Student: A phenylalanine sits on a strand of this target, with a glutamate nearby and helices around it. How does a nanobody engage such a site? The protein is RelE from Bacteroidota, the mRNA-cleaving toxin of the RelBE toxin-antitoxin system.

Target sequence: MSFEIFTIPPFDKQLKALSKMYSSIKRDYDELLTELETDPLIGVAIGNQCRKLRMKISSKNKGKSGGGRVIAYVAISKNSVYLLAIYDKSEKETVSEKEISALLKFIED

Starting nanobody: QVQLQESGGGLVQPGGSLRLSCAASGRISDSYNGSWFRQAPGKEREFVAVARGFLGSTFYADSVQGRFTVSRDDAKNTVYLQMNSLKPEDTAVYYCAIRYYVPGLGIDTYWGQGTQVTVSS

The two are predicted to dock like this:
């Protein structure tokens, strides 16, 4: 089963910012998308059909912990994945339920 | 609304190449997926390739991997499909699709009218 991957404007802004900060972002993101094409249920379920995924940041300094995190909404019935947020774990611990709810408003029912 | 016009189809010998273009008129989001689909006579429409949104990767059906290249030129609002090493089984009507999120409406899809590609041995 093939899933189509979409992004929303807040995600695009965050991805652009990361790509300016880390030279490897385009390659690391491409690898994540390839993984998602084969398995849209990777990562950890966090409610509201959302999952938290890990993305490596290959060019990141060894002295900094963690890589990137991606919040995805998986619409199984529509064979679609919506990427809602992406962030550097060293700069942000997690995404609150309130933040997720705000992001989900970009995805109309 | 977005209007799509495909071009570049035609008749080609096996092993040949064609470049399809899909020009969009009207306003489109920067985060659209530009996709190509094809439909051979008597068969269901099938996915060929997609150039995903901003900084996104490309993805291809197994049957065309390594032979086809999808790309975008956002300055021209155009999606391309470079088809190399064409085979008779690539014969189909090729459709361009632009798909993107519209606040309040969800994923909107715009289809072109299609362009015929014929690979004749």
């Amino acid at each position: 089963m093939s899933f189509e991957i979409f992004t929303i404007p807040p995600f695009d802004k965050q991805l652009k910012a990361l790509s300016k900060m880390y030279s490897s972002i385009k390659r690391d993101y491409d690898e994540l998308l390839t993984e998602l094409e084969t398995d849209p249920l990777i990562g950890v379920a966090i409610g509201n059909q959302c999952r938290k995924l890990r993305m490596k940041i290959s060019s990141k300094n060894k002295g900094k912990s963690g890589g990137g995190r991606v919040i995805a909404y998986v619409a199984i019935s529509k064979n679609s994945v919506y990427l809602l947020a992406i962030y550097d774990k060293s700069e942000k611990e997690t995404v609150s339920e309130k933040e997720i709810s705000a992001l989900l408003k970009f995805i109309e029912d | 609304q977005v209007q799509l016009q495909e071009s570049g189809g035609g008749l080609v010998q096996p092993g040949g190449s064609l470049r399809l273009s899909c020009a969009a008129s009207g306003r489109i989001s920067d985060s659209y997926n530009g996709s190509w689909f094809r439909q051979a006579p008597g068969k269901e429409r099938e996915f060929v390739a997609v150039a995903r949104g901003f900084l996104g990767s490309t993805f291809y059906a197994d049957s065309v991997q390594g032979r086809f290249t999808v790309s975008r030129d956002d300055a021209k609002n155009t999606v391309y499909l470079q088809m190399n090493s064409l085979k008779p089984e690539d014969t189909a009507v090729y459709y361009c699709a632009i798909r993107y999120y519209v606040p309040g409406l969800g994923i909107d899809t715009y289809w072109g009218q299609g362009t015929q590609v014929t690979v004749s041995s």

Tutor: That residue is Phe6, numbering each chain sequentially rather than by an antibody scheme. All the structures and binding effects here are computed, and none is measured. Each variant is compared with the incumbent, the best design so far.

Student: In the binder's CDR3, Ile107 rests against the target's Phe6 and Tyr82. What does I107G do?

Tutor: It is predicted to be damaging, and no reliable pose emerges. Glycine has no side chain to cover those aromatic rings and makes the loop more flexible, either of which could explain the loss.

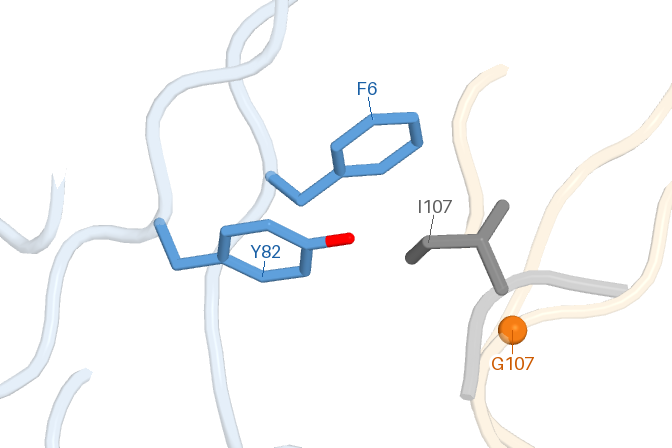
I107G, laid onto the earlier design's pose, beside Phe6 and Tyr82, with the old side chain gray, the new one orange and target residues blue. These views use one predicted model apiece and draw its polar contacts as dashes; the text follows the consensus of the predictions, so the two can differ.

Student: Gly104, also in CDR3, only grazes the target's Glu108. What about G104S?

Tutor: The calculation is indifferent, so the incumbent stays. Serine likewise just brushes Glu108. Elsewhere, binder Leu55 gains contacts with the target's Lys26 and Tyr29, without a net benefit.

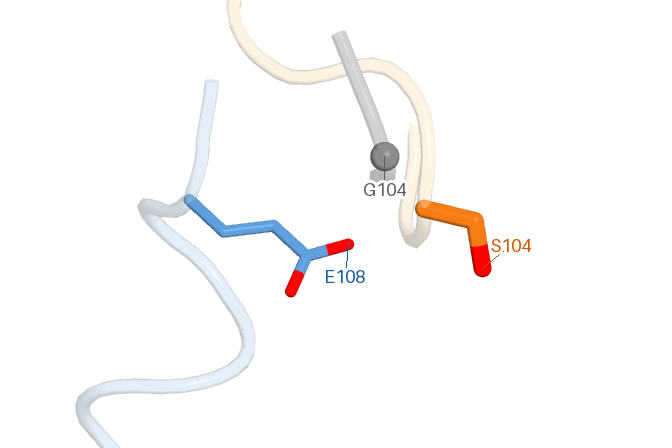
G104S beside the target's Glu108.

Student: Leu55 in CDR2 lies against the target's Leu15. How does L55R fare?

Tutor: This variant is predicted to bind more weakly, and its placement is uncertain. It probably suffers from trading a hydrophobic contact for a positive charge near the target's Lys16 and Lys26.

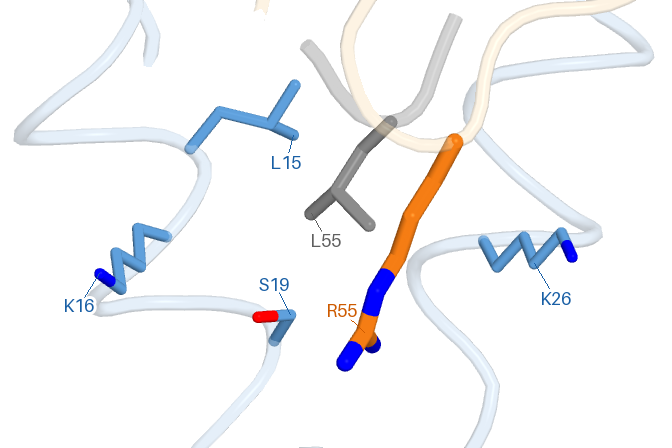
L55R with the target's Leu15, Lys16, Ser19 and Lys26.

Student: Ser57 in CDR2 touches and hydrogen-bonds to the target's Asp30. And S57R?

Tutor: The calculation disfavors it and gives no trustworthy pose. Arginine could in principle pair with aspartate, but it may be too long for a position so close to the helix.

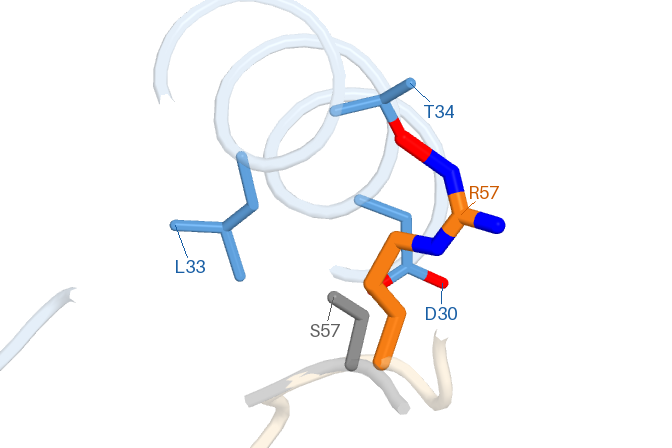
S57R with the target's Asp30, Leu33 and Thr34.

Student: Ser35 in CDR1 hardly reaches the target's Glu4. What happens with S35M?

Tutor: It is predicted to be tolerated, with no real change, and is not kept. Methionine remains marginal to Glu4, suggesting a peripheral position, though binder Ser57 picks up a contact with the target's Leu33.

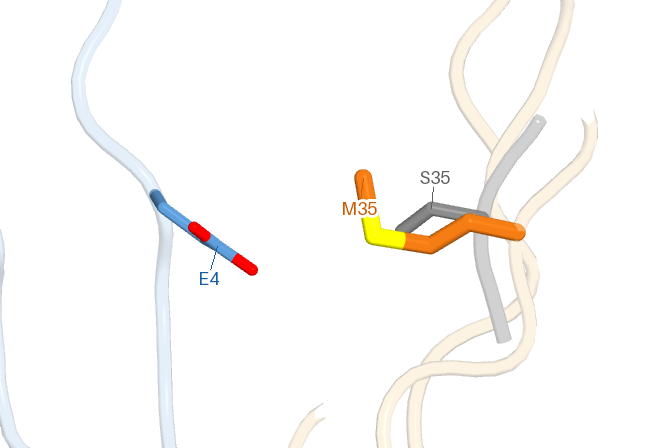
S35M near the target's Glu4.

Student: Back at binder Ile107, over Phe6 and Tyr82, what about I107S?

Tutor: Weaker binding is predicted, with no dependable pose. A small polar side chain is presumably a poor substitute for a branched hydrocarbon against aromatic rings.

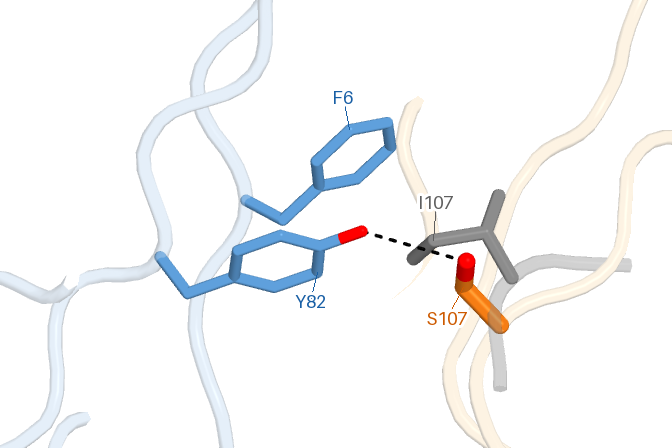
I107S beside the target's Phe6 and Tyr82.

Student: Asn33 in CDR1 hydrogen-bonds to the target's Glu4 and the backbone of Ile5, and touches Phe6. How does N33V do?

Tutor: The edit is predicted to be damaging, and the complex cannot be modelled with confidence. Valine is similar in size, but its side chain cannot hydrogen-bond, so the strand likely loses a well-fitted polar partner.

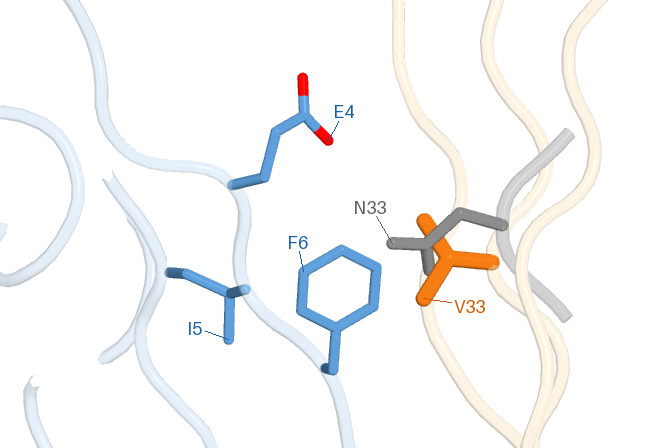
N33V with the target's Glu4, Ile5 and Phe6.

Student: Phe54 in CDR2 leans on the target's Asp12 and Lys16. What does F54I bring?

Tutor: It is predicted to bind more tightly and becomes the incumbent. Isoleucine keeps those partners. Binder Leu55 gains contact with the target's Ser19 and hydrogen-bonds through its own backbone to Lys26, while binder Arg52 leaves the target's Ile5. The smaller side chain may let CDR2 settle better, although the Lys26 bond also appears with G104S, where it brings no gain.

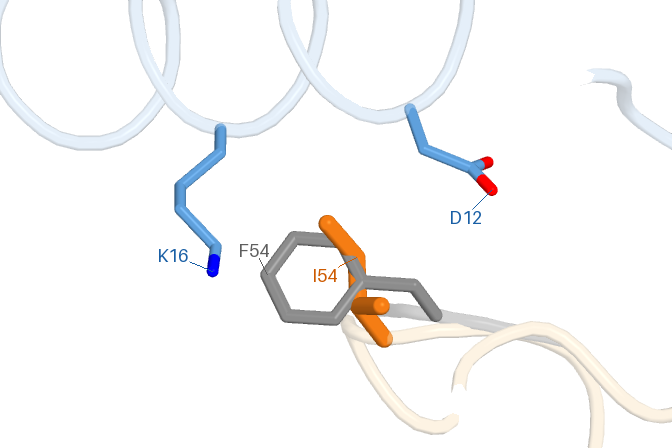
F54I against the target's Asp12 and Lys16.

Student: Binder Ser57 now touches the target's Tyr29 and still hydrogen-bonds to Asp30. What about S57F?

Tutor: It is disfavored by the calculation, which finds no convincing pose. As with arginine, the likely trouble is too much bulk against the helix.

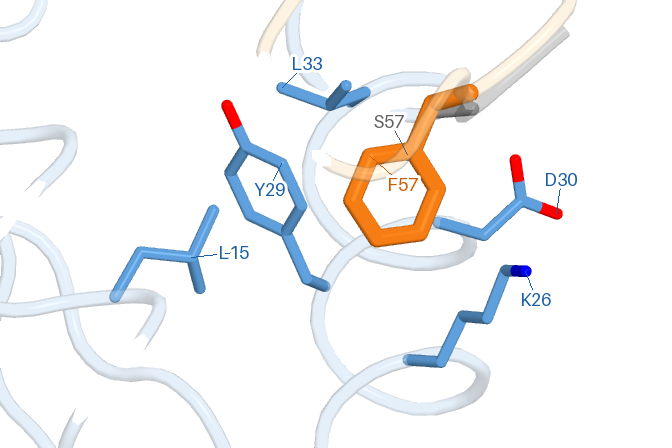
S57F among the target's Leu15, Lys26, Tyr29, Asp30 and Leu33.

Student: Arg99 in CDR3 forms a salt bridge with the target's Glu4 and lies against Phe6. What is the effect of R99P?

Tutor: It is predicted to be severely damaging, leaving the pose unresolved. Proline removes both the charge and the long side chain, and may also distort the base of the loop.

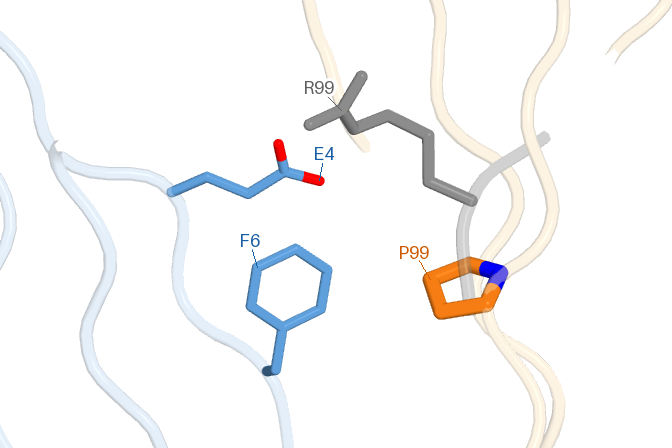
R99P with the target's Glu4 and Phe6.

Student: And R99L, at that same contact with Glu4 and Phe6?

Tutor: Much weaker binding is predicted, again without a reliable pose. Leucine is hydrophobic and easier on the backbone than proline, so the shared loss points to arginine's charge and reach.

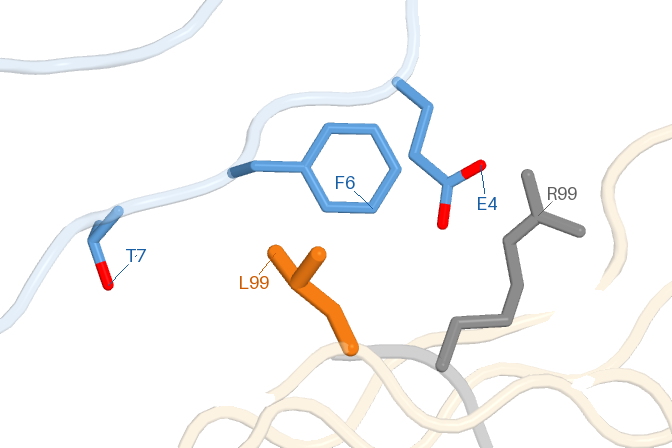
R99L with the target's Glu4, Phe6 and Thr7.

Student: Tyr101 in CDR3 touches the target's Phe106 and Ile107 and hydrogen-bonds to their backbone. How does Y101V fare?

Tutor: The calculation strongly favors it, and it joins F54I in the incumbent. Valine sits against the target's Phe6 and Tyr82 instead. Binder Pro103 now meets the target's Phe106, and binder Gly104 forms a backbone-to-backbone hydrogen bond with that residue. Removing the large ring seems to let the loop reseat, which can outweigh losing a side chain's hydrogen bonds.

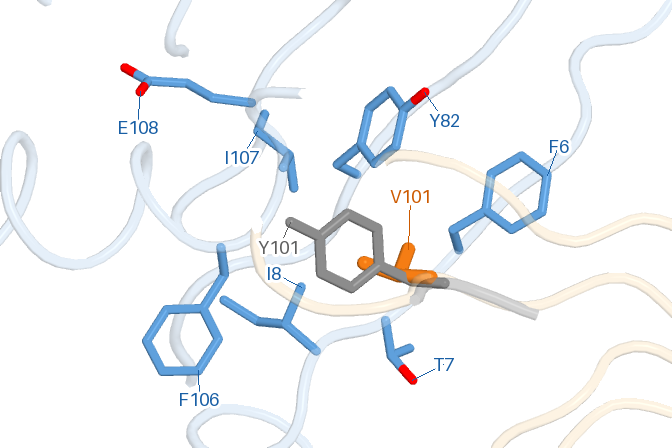
Y101V with the target's Phe6, Thr7, Ile8, Tyr82, Phe106, Ile107 and Glu108.

Student: Phe59 in CDR2 rests on the target's Glu37. What about F59I?

Tutor: This one is predicted to bind more weakly. Isoleucine still touches Glu37, but the bond between binder Gly104 and the target's Phe106 disappears. The flat ring may help orient the whole nanobody, though the local contacts do not explain that distant loss.

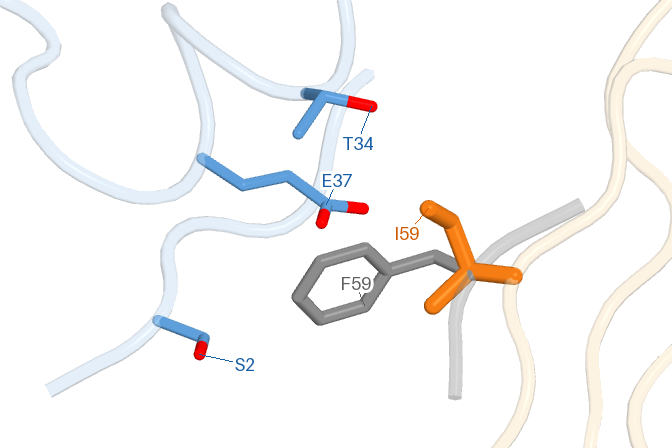
F59I with the target's Ser2, Thr34 and Glu37.

Student: Binder Ile107 still covers Phe6 and Tyr82. What does I107P do?

Tutor: The prediction is that it is damaging. Proline reaches both rings, but binder Arg52 loses contact with the target's Leu33. Taken with glycine and serine, this suggests that isoleucine's size and shape matter beyond simply touching the patch.

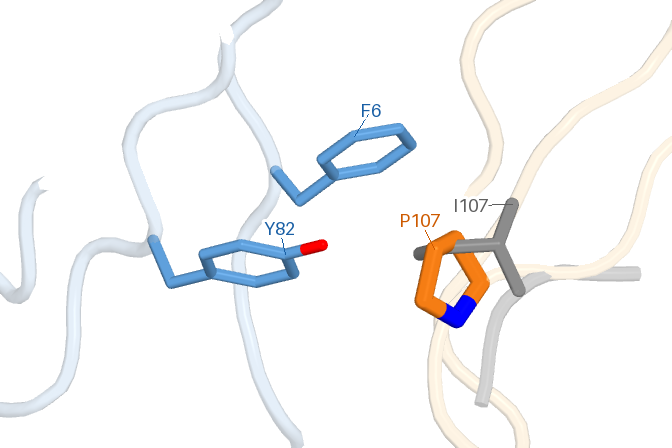
I107P against the target's Phe6 and Tyr82.

Student: Binder Asn33 still hydrogen-bonds to Glu4 and the Ile5 backbone. How about N33Y?

Tutor: It is heavily disfavored by the calculation. Tyrosine bonds to the backbone of the target's Ile5 and Thr7 and touches Ile5 and Phe6, but gives up Glu4. Binder Val101 also loses Phe6, and Leu55 loses its bond to Lys26. The ring probably displaces other parts of the interface, so this position appears to need compactness as well as polarity.

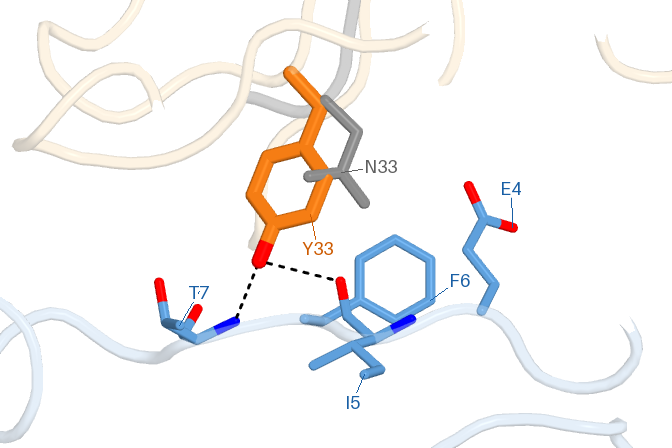
N33Y with the target's Glu4, Ile5, Phe6 and Thr7.

Student: In the incumbent, Ser57 only skims the target's Lys26, Tyr29, Asp30 and Leu33. What happens with S57T?

Tutor: It is predicted to be advantageous and is carried forward. Threonine settles against Tyr29 and Asp30. Its extra methyl group plausibly fills a gap too small for arginine or phenylalanine.

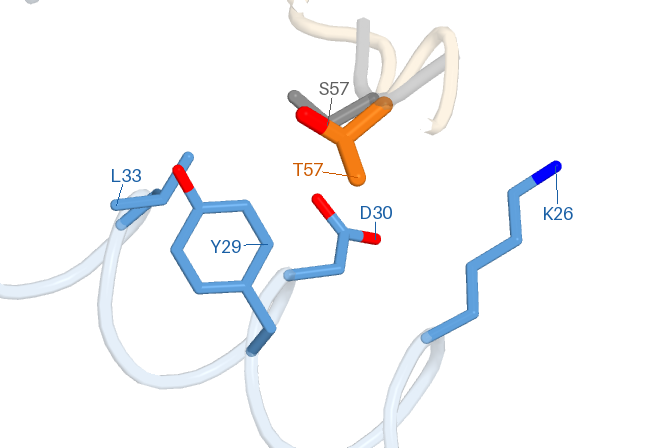
S57T with the target's Lys26, Tyr29, Asp30 and Leu33.

Student: Which design comes out best overall?

Tutor: The one combining F54I, Y101V and S57T. It is predicted to bind much more tightly than the starting nanobody, with a confidently modelled interface.

Final nanobody: QVQLQESGGGLVQPGGSLRLSCAASGRISDSYNGSWFRQAPGKEREFVAVARGILGTTFYADSVQGRFTVSRDDAKNTVYLQMNSLKPEDTAVYYCAIRYVVPGLGIDTYWGQGTQVTVSS

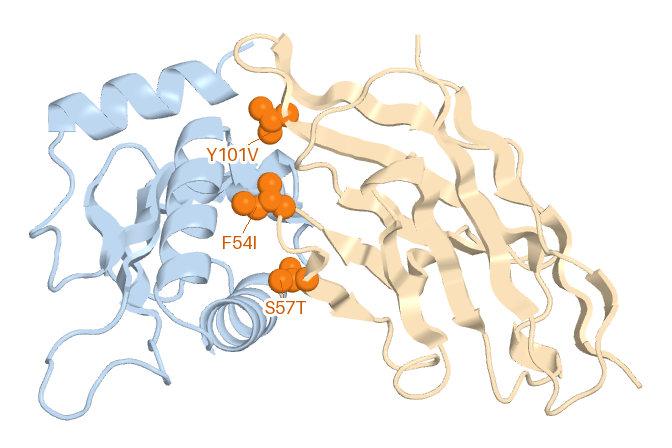
The final complex, with the target pale blue, the binder pale orange and the side chains that differ from the start as orange spheres.

Student: So what does this target want from a binder?

Tutor: The predictions favor branched hydrophobic side chains, the binder's Val101 and Ile107, over the target's Phe6 and Tyr82. Beside them, they favor Arg99 for its salt bridge to Glu4 and the compact, polar Asn33 against the Ile5 backbone. The CDR3 tip adds backbone hydrogen bonds, from Gly104 to the target's Phe106 and from Leu105 to Glu108.

Along the helices, they favor the binder's Ile54 and Leu55 around the target's Leu15, a small Thr57 against Tyr29 and Asp30, and an aromatic Phe59 on Glu37. Binder Arg52 also pairs with Glu37, and Ser31 with Asp12, though no variant tests either.

In the binder, the predictions argue against large rings at positions 33, 57 and 101, arginine at 55 or 57, shrinking Ile107, and giving up the charge of Arg99.